User: The target is ribosomal protein S18-alanine N-acetyltransferase, and the starting design is a 92-residue minibinder.

Target sequence: MQVVPRLSVERMRYEDIATVQQIEREIFLSPWPKNAYASELSQNRQACYLVLRQGAVIVGYAGIWRVAQEAHVTTIGVRASDQRRGYGTALFAALIHRAYEMGARWITLEVRSSNLHAMRLYERFGFKEIGRRRGYYTDNGEDAVIMWSDSIHAPSFKRRFAQILSGIQAAGVGDSPPPEYPSS

Starting binder: MDIKELKKFKEIIKQVKEKLGKSDEEQAIKMLDIIDENEELFEKFVKMAKDYDFDPSKFDVDDEKDLRRFFHILAVFAKEDPEMKEALKQMQ

Backbone model:
């Protein structure tokens, strides 16, 4: 029997955009405008966009944008499968690694209040709910839950991150050497 | 629109720019300049801040949590508003 191809995380390229937008239309009611990804890749130097592949197939994507000392998850989506927690975990770990490289101190994001799976994933990484944006999602009037990390440079955050990284079976989760991890 | 509330937001933007200084976060300062110089963008920013239950009367620029909330809202506004996105493209 075939071995399932290994997951990898890579920087998004212009040729990936069409596939990313196809996935986005499957996941979200309000996808990004047609040229938004091309503009972000060429012009936004404070942003980083990633694709998750299983073998040659793009199965997820994510983006992060640094403003001041905050890195903001601008988008994250996985096509989903039996390995949903594996896909999201690999992508989110890669975003955290990029936040280190971009000089961020904190990471923040918004998530649907009904998306308990995503919230549990973010809680594993040490994110906490700190507030809500009322009625943000226009399709059903649902609130967005705002979640923050503690300082990503705190020793406790680094230990938690290192433990999660040790369980990830994906190449390219850090395209550069990650910040020094605590011993574990 | 409450004029007193708008004045408090103007004070907050000024305080945050002073806190950031010239050498620290040029992009964040540029974002705030764009918002401050365009009345329509400013009013849209204030409306978004109210959606996050941001209370300008309780804002303390020296409180880390208050600053983080402010920057969160600023980043979301810059991500979502088409006119703000276009103005940011003019940055080099």
């Amino acid at each position: 029997m075939q071995v399932v191809p290994r997951l990898s995380v890579e920087r998004m390229r212009y040729e990936d955009i069409a596939t990313v937008q196809q996935i986005e239309r499957e996941i979200f009611l309000s996808p990004w405008p047609k040229n938004a990804y091309a503009s972000e890749l060429s012009q936004n130097r404070q942003a980083c966009y990633l694709v998750l592949r299983q073998g040659a197939v793009i199965v997820g994507y994510a983006g992060i944008w640094r403003v001041a000392q905050e890195a903001h998850v601008t988008t994250i989506g996985v096509r989903a499968s039996d390995q949903r927690r594996g896909y999201g975990t690999a992508l989110f770990a890669a975003l955290i690694h990029r936040a280190y490289e971009m000089g961020a101190r904190w990471i923040t994001l918004e998530v649907r209040s009904s998306n308990l799976h995503a919230m549990r994933l973010y809680e594993r990484f040490g994110f906490k709910e700190i507030g809500r944006r009322r009625g943000y999602y226009t399709d059903n009037g649902e609130d967005a839950v705002i979640m923050w990390s503690d300082s990503i440079h705190a020793p406790s955050f680094k230990r938690r991150f290192a433990q999660i990284l040790s369980g990830i079976q994906a190449a390219g989760v850090g395209d550069s050497p990650p910040p020094e991890y605590p011993s574990s | 629109m409450d004029i007193k509330e708008l004045k408090k937001f103007k004070e907050i933007i000024k305080q945050v720019k002073e806190k950031l200084g010239k050498s620290d976060e040029e992009q964040a300062i540029k974002m705030l300049d764009i918002i401050d110089e365009n009345e329509e963008l400013f009013e849209k920013f204030v409306k978004m801040a109210k959606d996050y239950d941001f209370d300008p009367s309780k804002f303390d620029v020296d409180d880390e949590k208050d600053l983080r909330r402010f920057f969160h809202i600023l980043a979301v506004f810059a991500k979502e508003d088409p006119e703000m996105k276009e103005a940011l493209k003019q940055m080099q």

How does the binder sit?

Model: Its helix 4 lies across the target's strands. Binder His72 hydrogen-bonds to target Thr108 and Glu110, while binder Ala75 and Lys79 rest on a patch that includes target Val67 and Trp65, joined by Met31 from binder helix 2. A binder loop carrying Tyr52 and Asp53 meets target Arg133 and Arg134. All structures and binding changes here are computed predictions, not observations.

User: With that as the parent sequence, would the binder bind better or worse after Asp51Arg and Val76Lys?

Model: Worse, by prediction. In helix 3, Asp51 only grazes target Arg132 to Arg134, and Arg51 brings a like charge near Arg133. In helix 4, Lys76 reaches further than valine, forming a salt bridge with target Glu110 and a hydrogen bond with target Tyr136, but binder Tyr52 loses its bond to that glutamate. Either the repulsion or the lost bond could outweigh the gains.

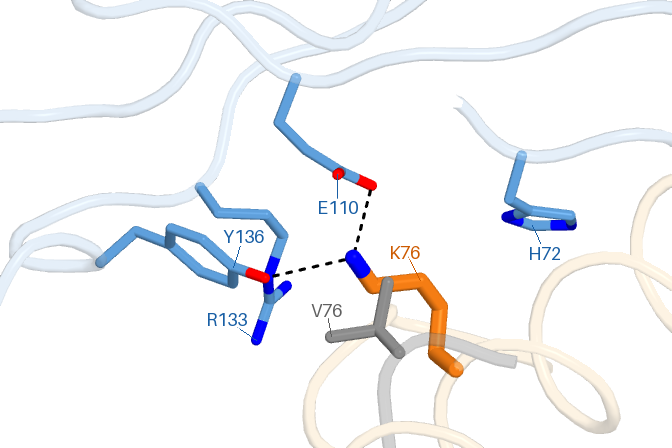
Val76Lys near target Glu110 and Tyr136, with the old side chain gray, the new one orange and target residues blue. The close-ups each come from a single predicted structure, whose polar contacts are dashed; the text follows the consensus of the predictions, so the two can differ.

User: Is the mutant with Glu25Asp and Asp51Asn worth pursuing?

Model: Not for binding, which is predicted to be about unchanged. The shorter Asp25, in a binder loop, still touches target Ala68 but gives up the salt bridge to target Arg66. Asn51 makes no lasting contact. That bridge therefore seems dispensable.

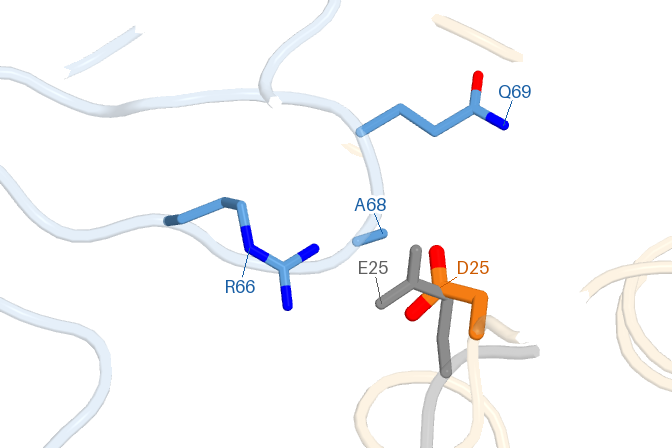
Glu25Asp beside target Arg66, Ala68 and Gln69.

User: Do Tyr52Arg and Asp53Arg give the target a stronger partner than the parent sequence?

Model: No, a weaker one is predicted. This loop loses Tyr52's contacts with target Glu110 and Ile146, along with Asp53's salt bridge to target Arg134. Arg52 sits near target Arg133, and Arg53 finds no stable partner. Positive charge probably suits this arginine-rich stretch poorly.

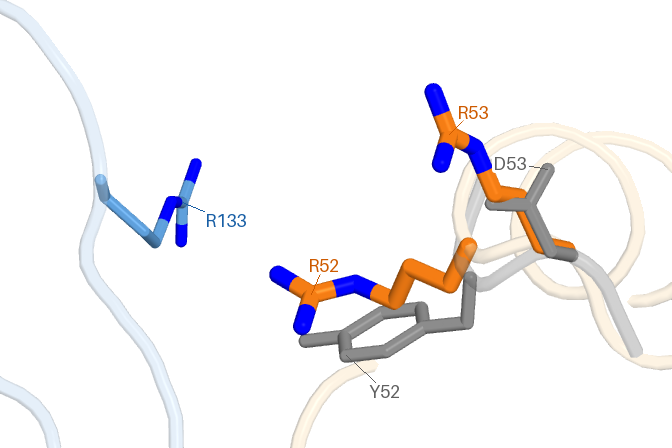
Tyr52Arg and Asp53Arg near target Arg133, with the old binder overlaid on the new pose.

User: Would binding be better or worse after Met31Tyr and Glu80Asp?

Model: Far worse, in the prediction. In the parent sequence, Met31 lies against target Trp65 and Val67, and Glu80 in helix 4 bonds to target Arg133 and Tyr136. The mutant cannot be placed reliably, so there are no new contacts to explain the drop.

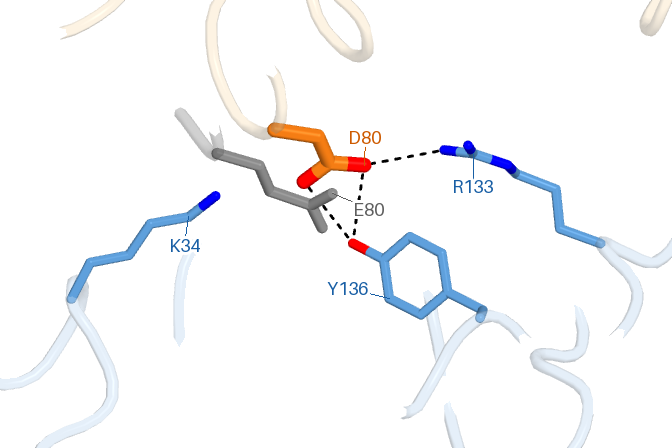
Glu80Asp with target Lys34, Arg133 and Tyr136.

User: Is Gln27Pro with Ala28Val worth pursuing?

Model: No, it is expected to bind worse. Val28 meets target Ala68 more fully than alanine does, but Pro27 nearly loses glutamine's contact with target Gln46. Proline might also disturb binder helix 2, where both sit.

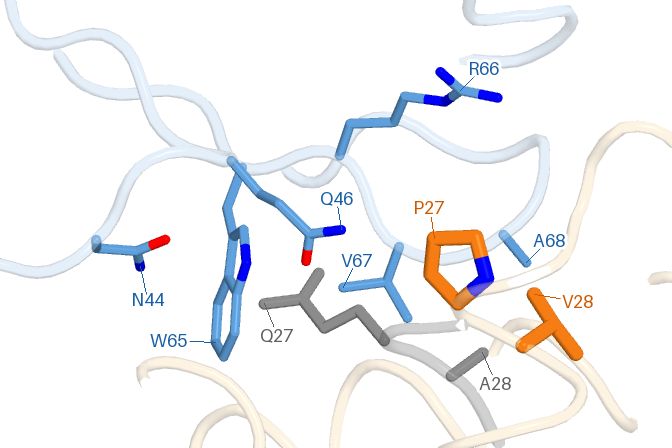
Gln27Pro and Ala28Val near target Gln46, Val67 and Ala68.

User: Do His72Ser and Lys79Leu make a stronger partner?

Model: No, an equivalent one, as modelled. In helix 4, Ser72 keeps the hydrogen bond to target Thr108 and trades target Glu110 for Glu70, losing histidine's packing. Leu79 covers target Trp65 and Thr74 as lysine does. A small polar group may suffice at 72, and a hydrocarbon chain at 79.

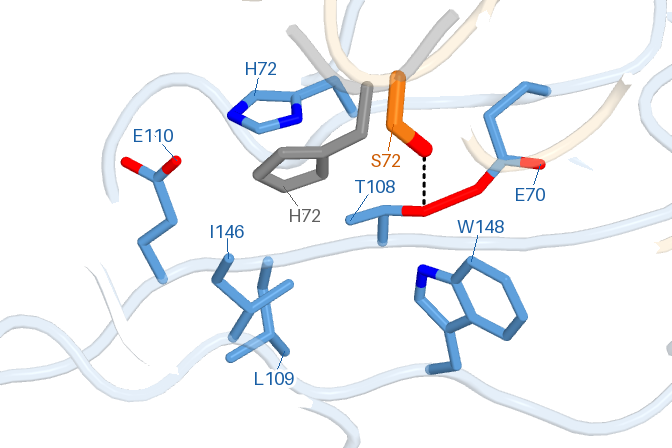
His72Ser among target Glu70, Thr108 and Glu110.

User: Would the binder do better or worse with Asp55Pro and Phe71Lys?

Model: Better, by prediction, so this mutant becomes the parent sequence. Position 71 in helix 4 switches from target Ala68 to Glu70, an acidic neighbor that should suit lysine. Neither residue at 55 holds a target contact, but proline may stiffen the loop, where binder Asp53 gains a backbone hydrogen bond with target Arg132. Binder Glu64 and Arg68 lose their salt bridges. Neither mutation can be credited alone.

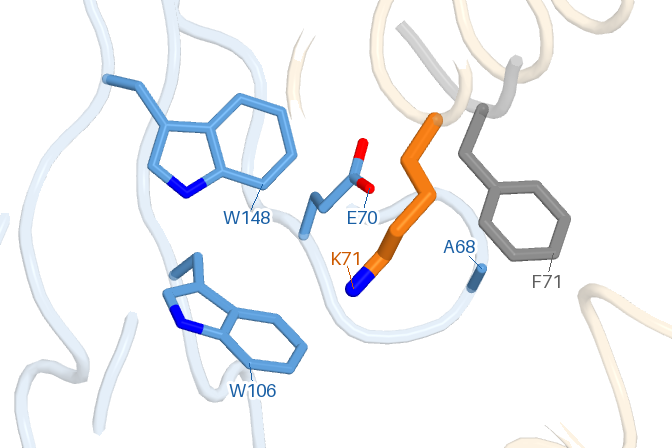
Phe71Lys beside target Ala68, Glu70 and Trp106.

User: Is Asp53Gly with Lys71Phe worth pursuing?

Model: No, predicted binding is worse. Gly53 loses the hydrogen bonds to target Arg132, and Phe71 leaves target Glu70 for Ala68, Gln69 and Trp106. The binder shifts, and its Asp51 loses a backbone bond to target Arg134. A looser loop, the missing lysine or both may be responsible.

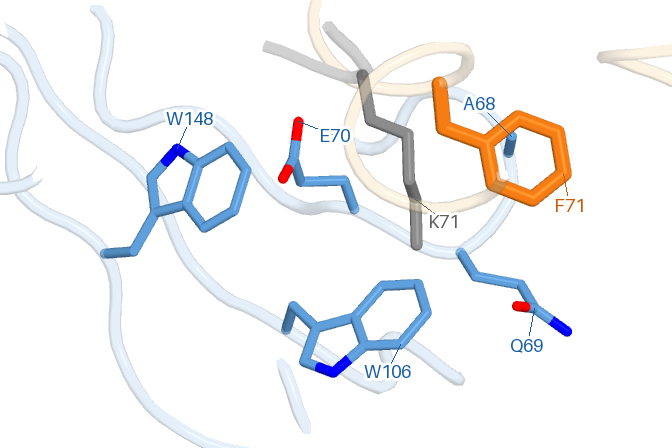
Lys71Phe near target Ala68, Gln69, Glu70 and Trp106.

User: Do Arg69Leu and Ala75Ile give the target a stronger partner?

Model: Yes, a far stronger one is predicted, and both helix 4 mutations join the parent sequence. Leu69 gives up arginine's hydrogen bond to the backbone of target Ile130 but nestles against both Ile130 and Gly131. Ile75 keeps alanine's contacts with target Val67 and His72 and adds target Glu70. Closer nonpolar packing is a plausible cause, though each mutation's share is unclear.

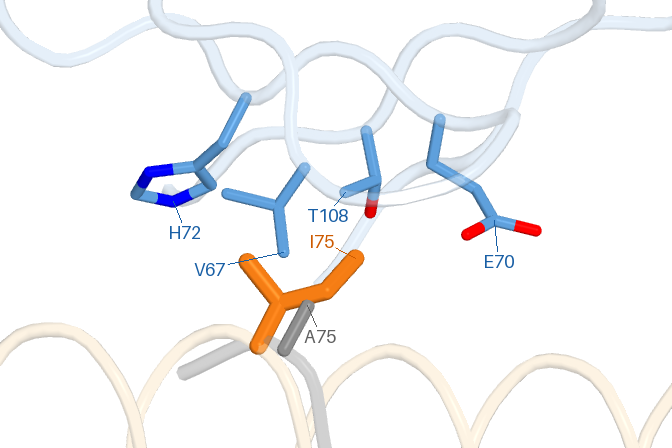
Ala75Ile among target Val67, Glu70 and His72.

User: Better or worse after Lys50Leu and Lys65Asp?

Model: Neither, binding is expected to be similar. Position 50 in helix 3 bonds to target Arg134 through its backbone, which leucine preserves. Position 65 in helix 4 exchanges packing on target Ile130 for a salt bridge with target Lys128. That lysine also ends up near binder Arg68, perhaps offsetting the gain.

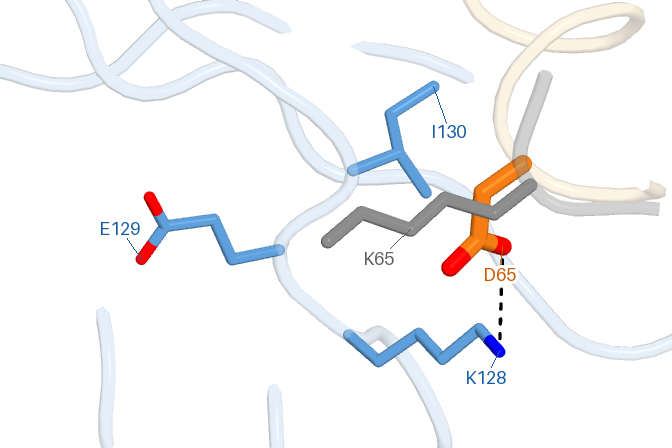
Lys65Asp beside target Lys128 and Ile130.

User: Is the mutant with Glu25Lys and His72Phe worth pursuing?

Model: No, it is predicted to bind far worse. Phe72 retains histidine's packing but cannot hydrogen-bond to target Thr108 and Glu110. Lys25 removes a like-charge pairing with target Glu70, yet only brushes target Ala68 and Gln69. Covering polar groups with a nonpolar ring looks like the larger cost, though the pair leaves that open.

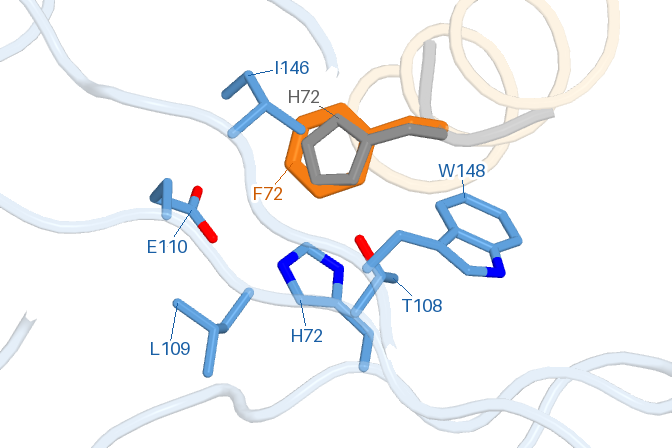
His72Phe among target Thr108, Glu110, Ile146 and Trp148.

User: Do Phe54Leu and Lys65Asp make a stronger partner than the parent sequence?

Model: No, an equivalent one, as computed. Loop position 54 has no lasting target contact with either side chain. Asp65 again trades target Ile130 for a salt bridge to Lys128, apparently an even exchange.

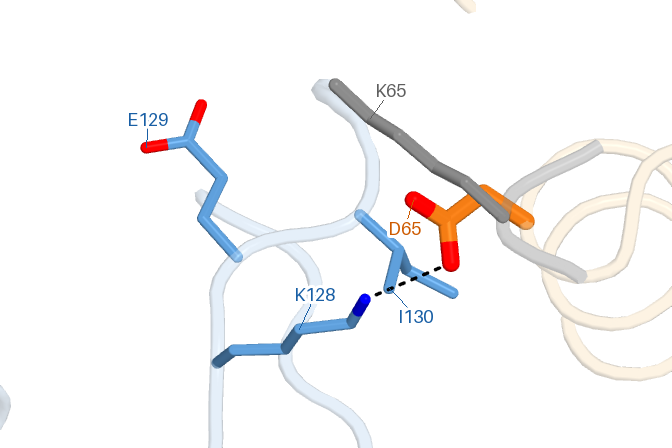
Lys65Asp with target Lys128, Glu129 and Ile130.

User: Would binding be better or worse after Asp60Asn and His72Phe?

Model: Far worse, the prediction says. Loop position 60 makes no steady contact before or after, while Phe72 again loses the hydrogen bonds to target Thr108 and Glu110. Two large drops sharing His72Phe point to that mutation as the likely cause.

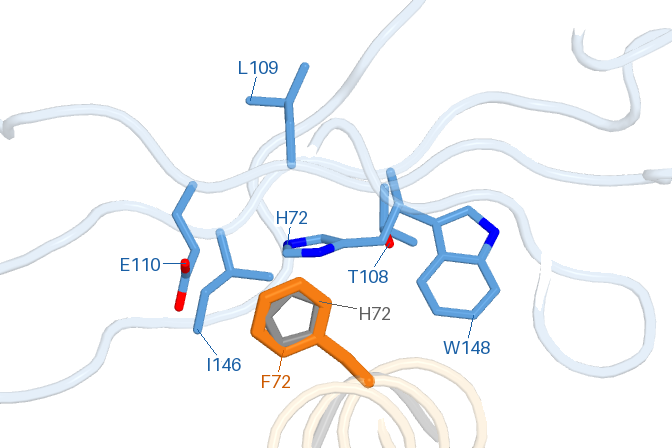
His72Phe near target His72, Thr108 and Glu110.

User: Is Gln27Glu with Lys50Leu worth pursuing?

Model: Not for binding, where little change is predicted. Glu27 swaps a hydrogen bond to the backbone of target Ala68 for a salt bridge with target Arg66, and Leu50 keeps its backbone bond to target Arg134. One polar contact seems to replace another.

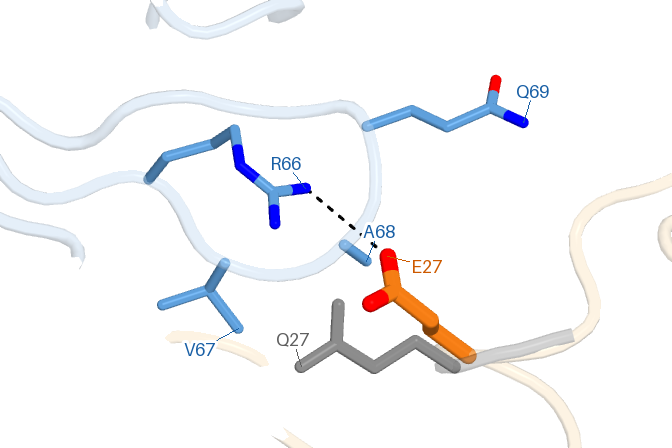
Gln27Glu beside target Arg66 and Ala68.

User: Do Gln27Asp and Ile75Arg give the target a stronger partner?

Model: No, a far weaker one is predicted. Asp27 loses the hydrogen bond to target Ala68. Arg75 keeps isoleucine's neighbors and even forms a salt bridge with target Glu70, but Lys85 and Leu88 in binder helix 5 lose contact with target Trp65 and Val67. A long, charged side chain may fit poorly in this partly nonpolar spot.

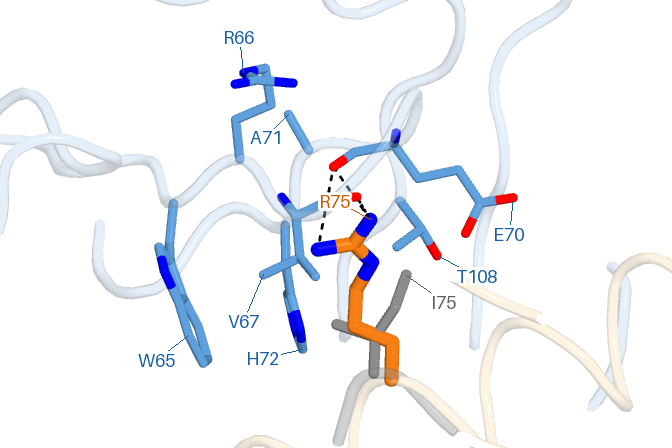
Ile75Arg among target Trp65, Val67, Glu70 and His72.

User: Better or worse after Gln27Met and Ile75Ala?

Model: Neither, modelled binding is similar. Met27 touches target Ala68 without the hydrogen bond, and Ala75 keeps target Val67 and His72 but no longer reaches Glu70. This hints that Leu69 supplies much of the earlier gain, although Met27 could be compensating for the missing isoleucine.

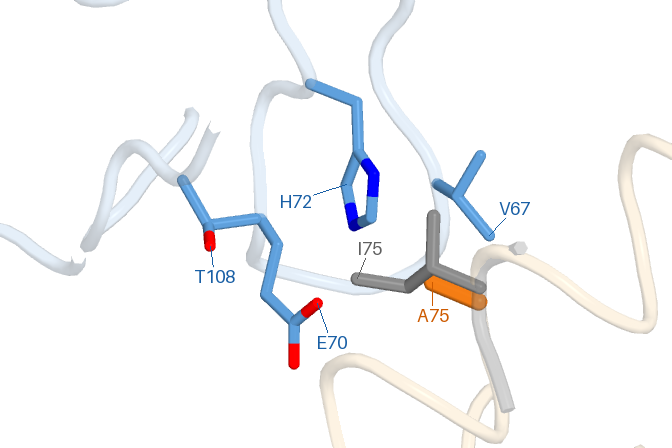
Ile75Ala beside target Val67, Glu70 and His72.

User: Is Met31Trp with Tyr52Phe worth pursuing?

Model: No, it is expected to bind worse. Phe52 still lies against target Arg133 and Ile146 and gains a backbone bond to target Arg134, but loses tyrosine's hydrogen bond to Arg133. Trp31 touches target Val67 as methionine does, while binder Lys85 and Leu88 lose their packing, possibly through crowding. Either mutation could be responsible.

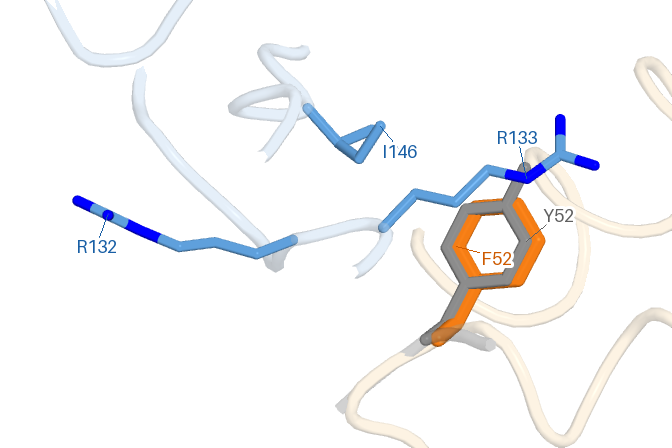
Tyr52Phe near target Arg132, Arg133 and Ile146.

User: Do His72Trp and Ile75Thr make a stronger partner?

Model: No, a far weaker one, by prediction. Trp72 packs broadly but loses the hydrogen bonds to target Thr108 and Glu110. Thr75 hydrogen-bonds to target Glu70 where isoleucine packs, and binder Asp53 loses its backbone pairing with target Arg132. The resemblance to His72Phe suggests the large ring is the main problem, though threonine may contribute.

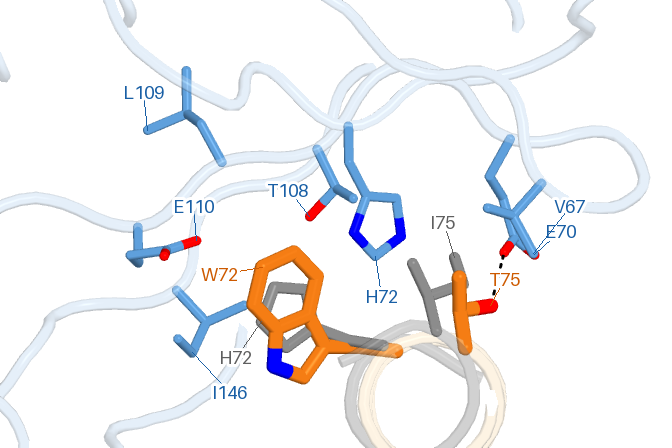
His72Trp and Ile75Thr among target Val67, Glu70, Thr108 and Glu110.

User: Which design comes out best overall?

Model: The one carrying Asp55Pro, Arg69Leu, Phe71Lys and Ala75Ile. It is predicted to bind far better than the starting design, with a confidently modelled interface.

Final binder: MDIKELKKFKEIIKQVKEKLGKSDEEQAIKMLDIIDENEELFEKFVKMAKDYDFPPSKFDVDDEKDLRLFKHILIVFAKEDPEMKEALKQMQ

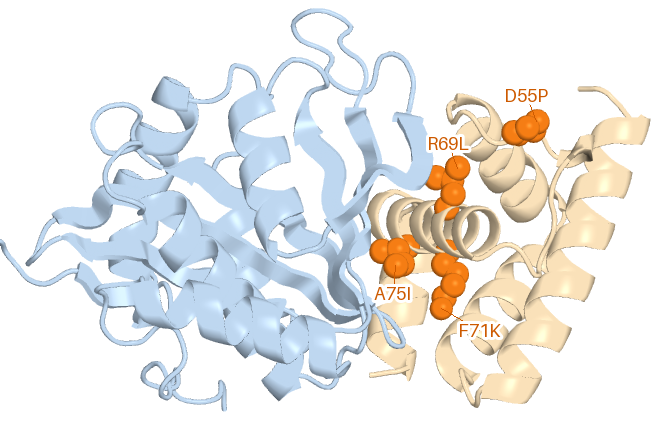
The whole final complex, with the target pale blue, the binder pale orange and side chains that differ from the start as orange spheres.

User: What does this target want from a binder?

Model: The predictions favor an interface carried by binder helix 4, with a hydrogen-bonding side chain at 72 facing target Thr108 and the nearby glutamates. Histidine serves, and serine appears tolerated. They also favor leucine at 69 against target Ile130 and Gly131, lysine at 71 beside target Glu70, and isoleucine or alanine at 75 over target Val67.

Along target Arg132 to Arg134, they favor the binder's Asp51, Tyr52 and Asp53, with Pro55 nearby and Glu80 pairing with target Arg133. Methionine at binder position 31 suits target Val67. Binder positions 50 and 65 look permissive, and new salt bridges from 27 or 65 bring no evident gain.

Because the mutations come in pairs, these individual preferences are inferences. The predictions argue most strongly against phenylalanine or tryptophan at binder position 72. They also disfavor designs with arginine at 75 or at 51 to 53, glycine at 53, proline at 27, or a large aromatic ring at 31.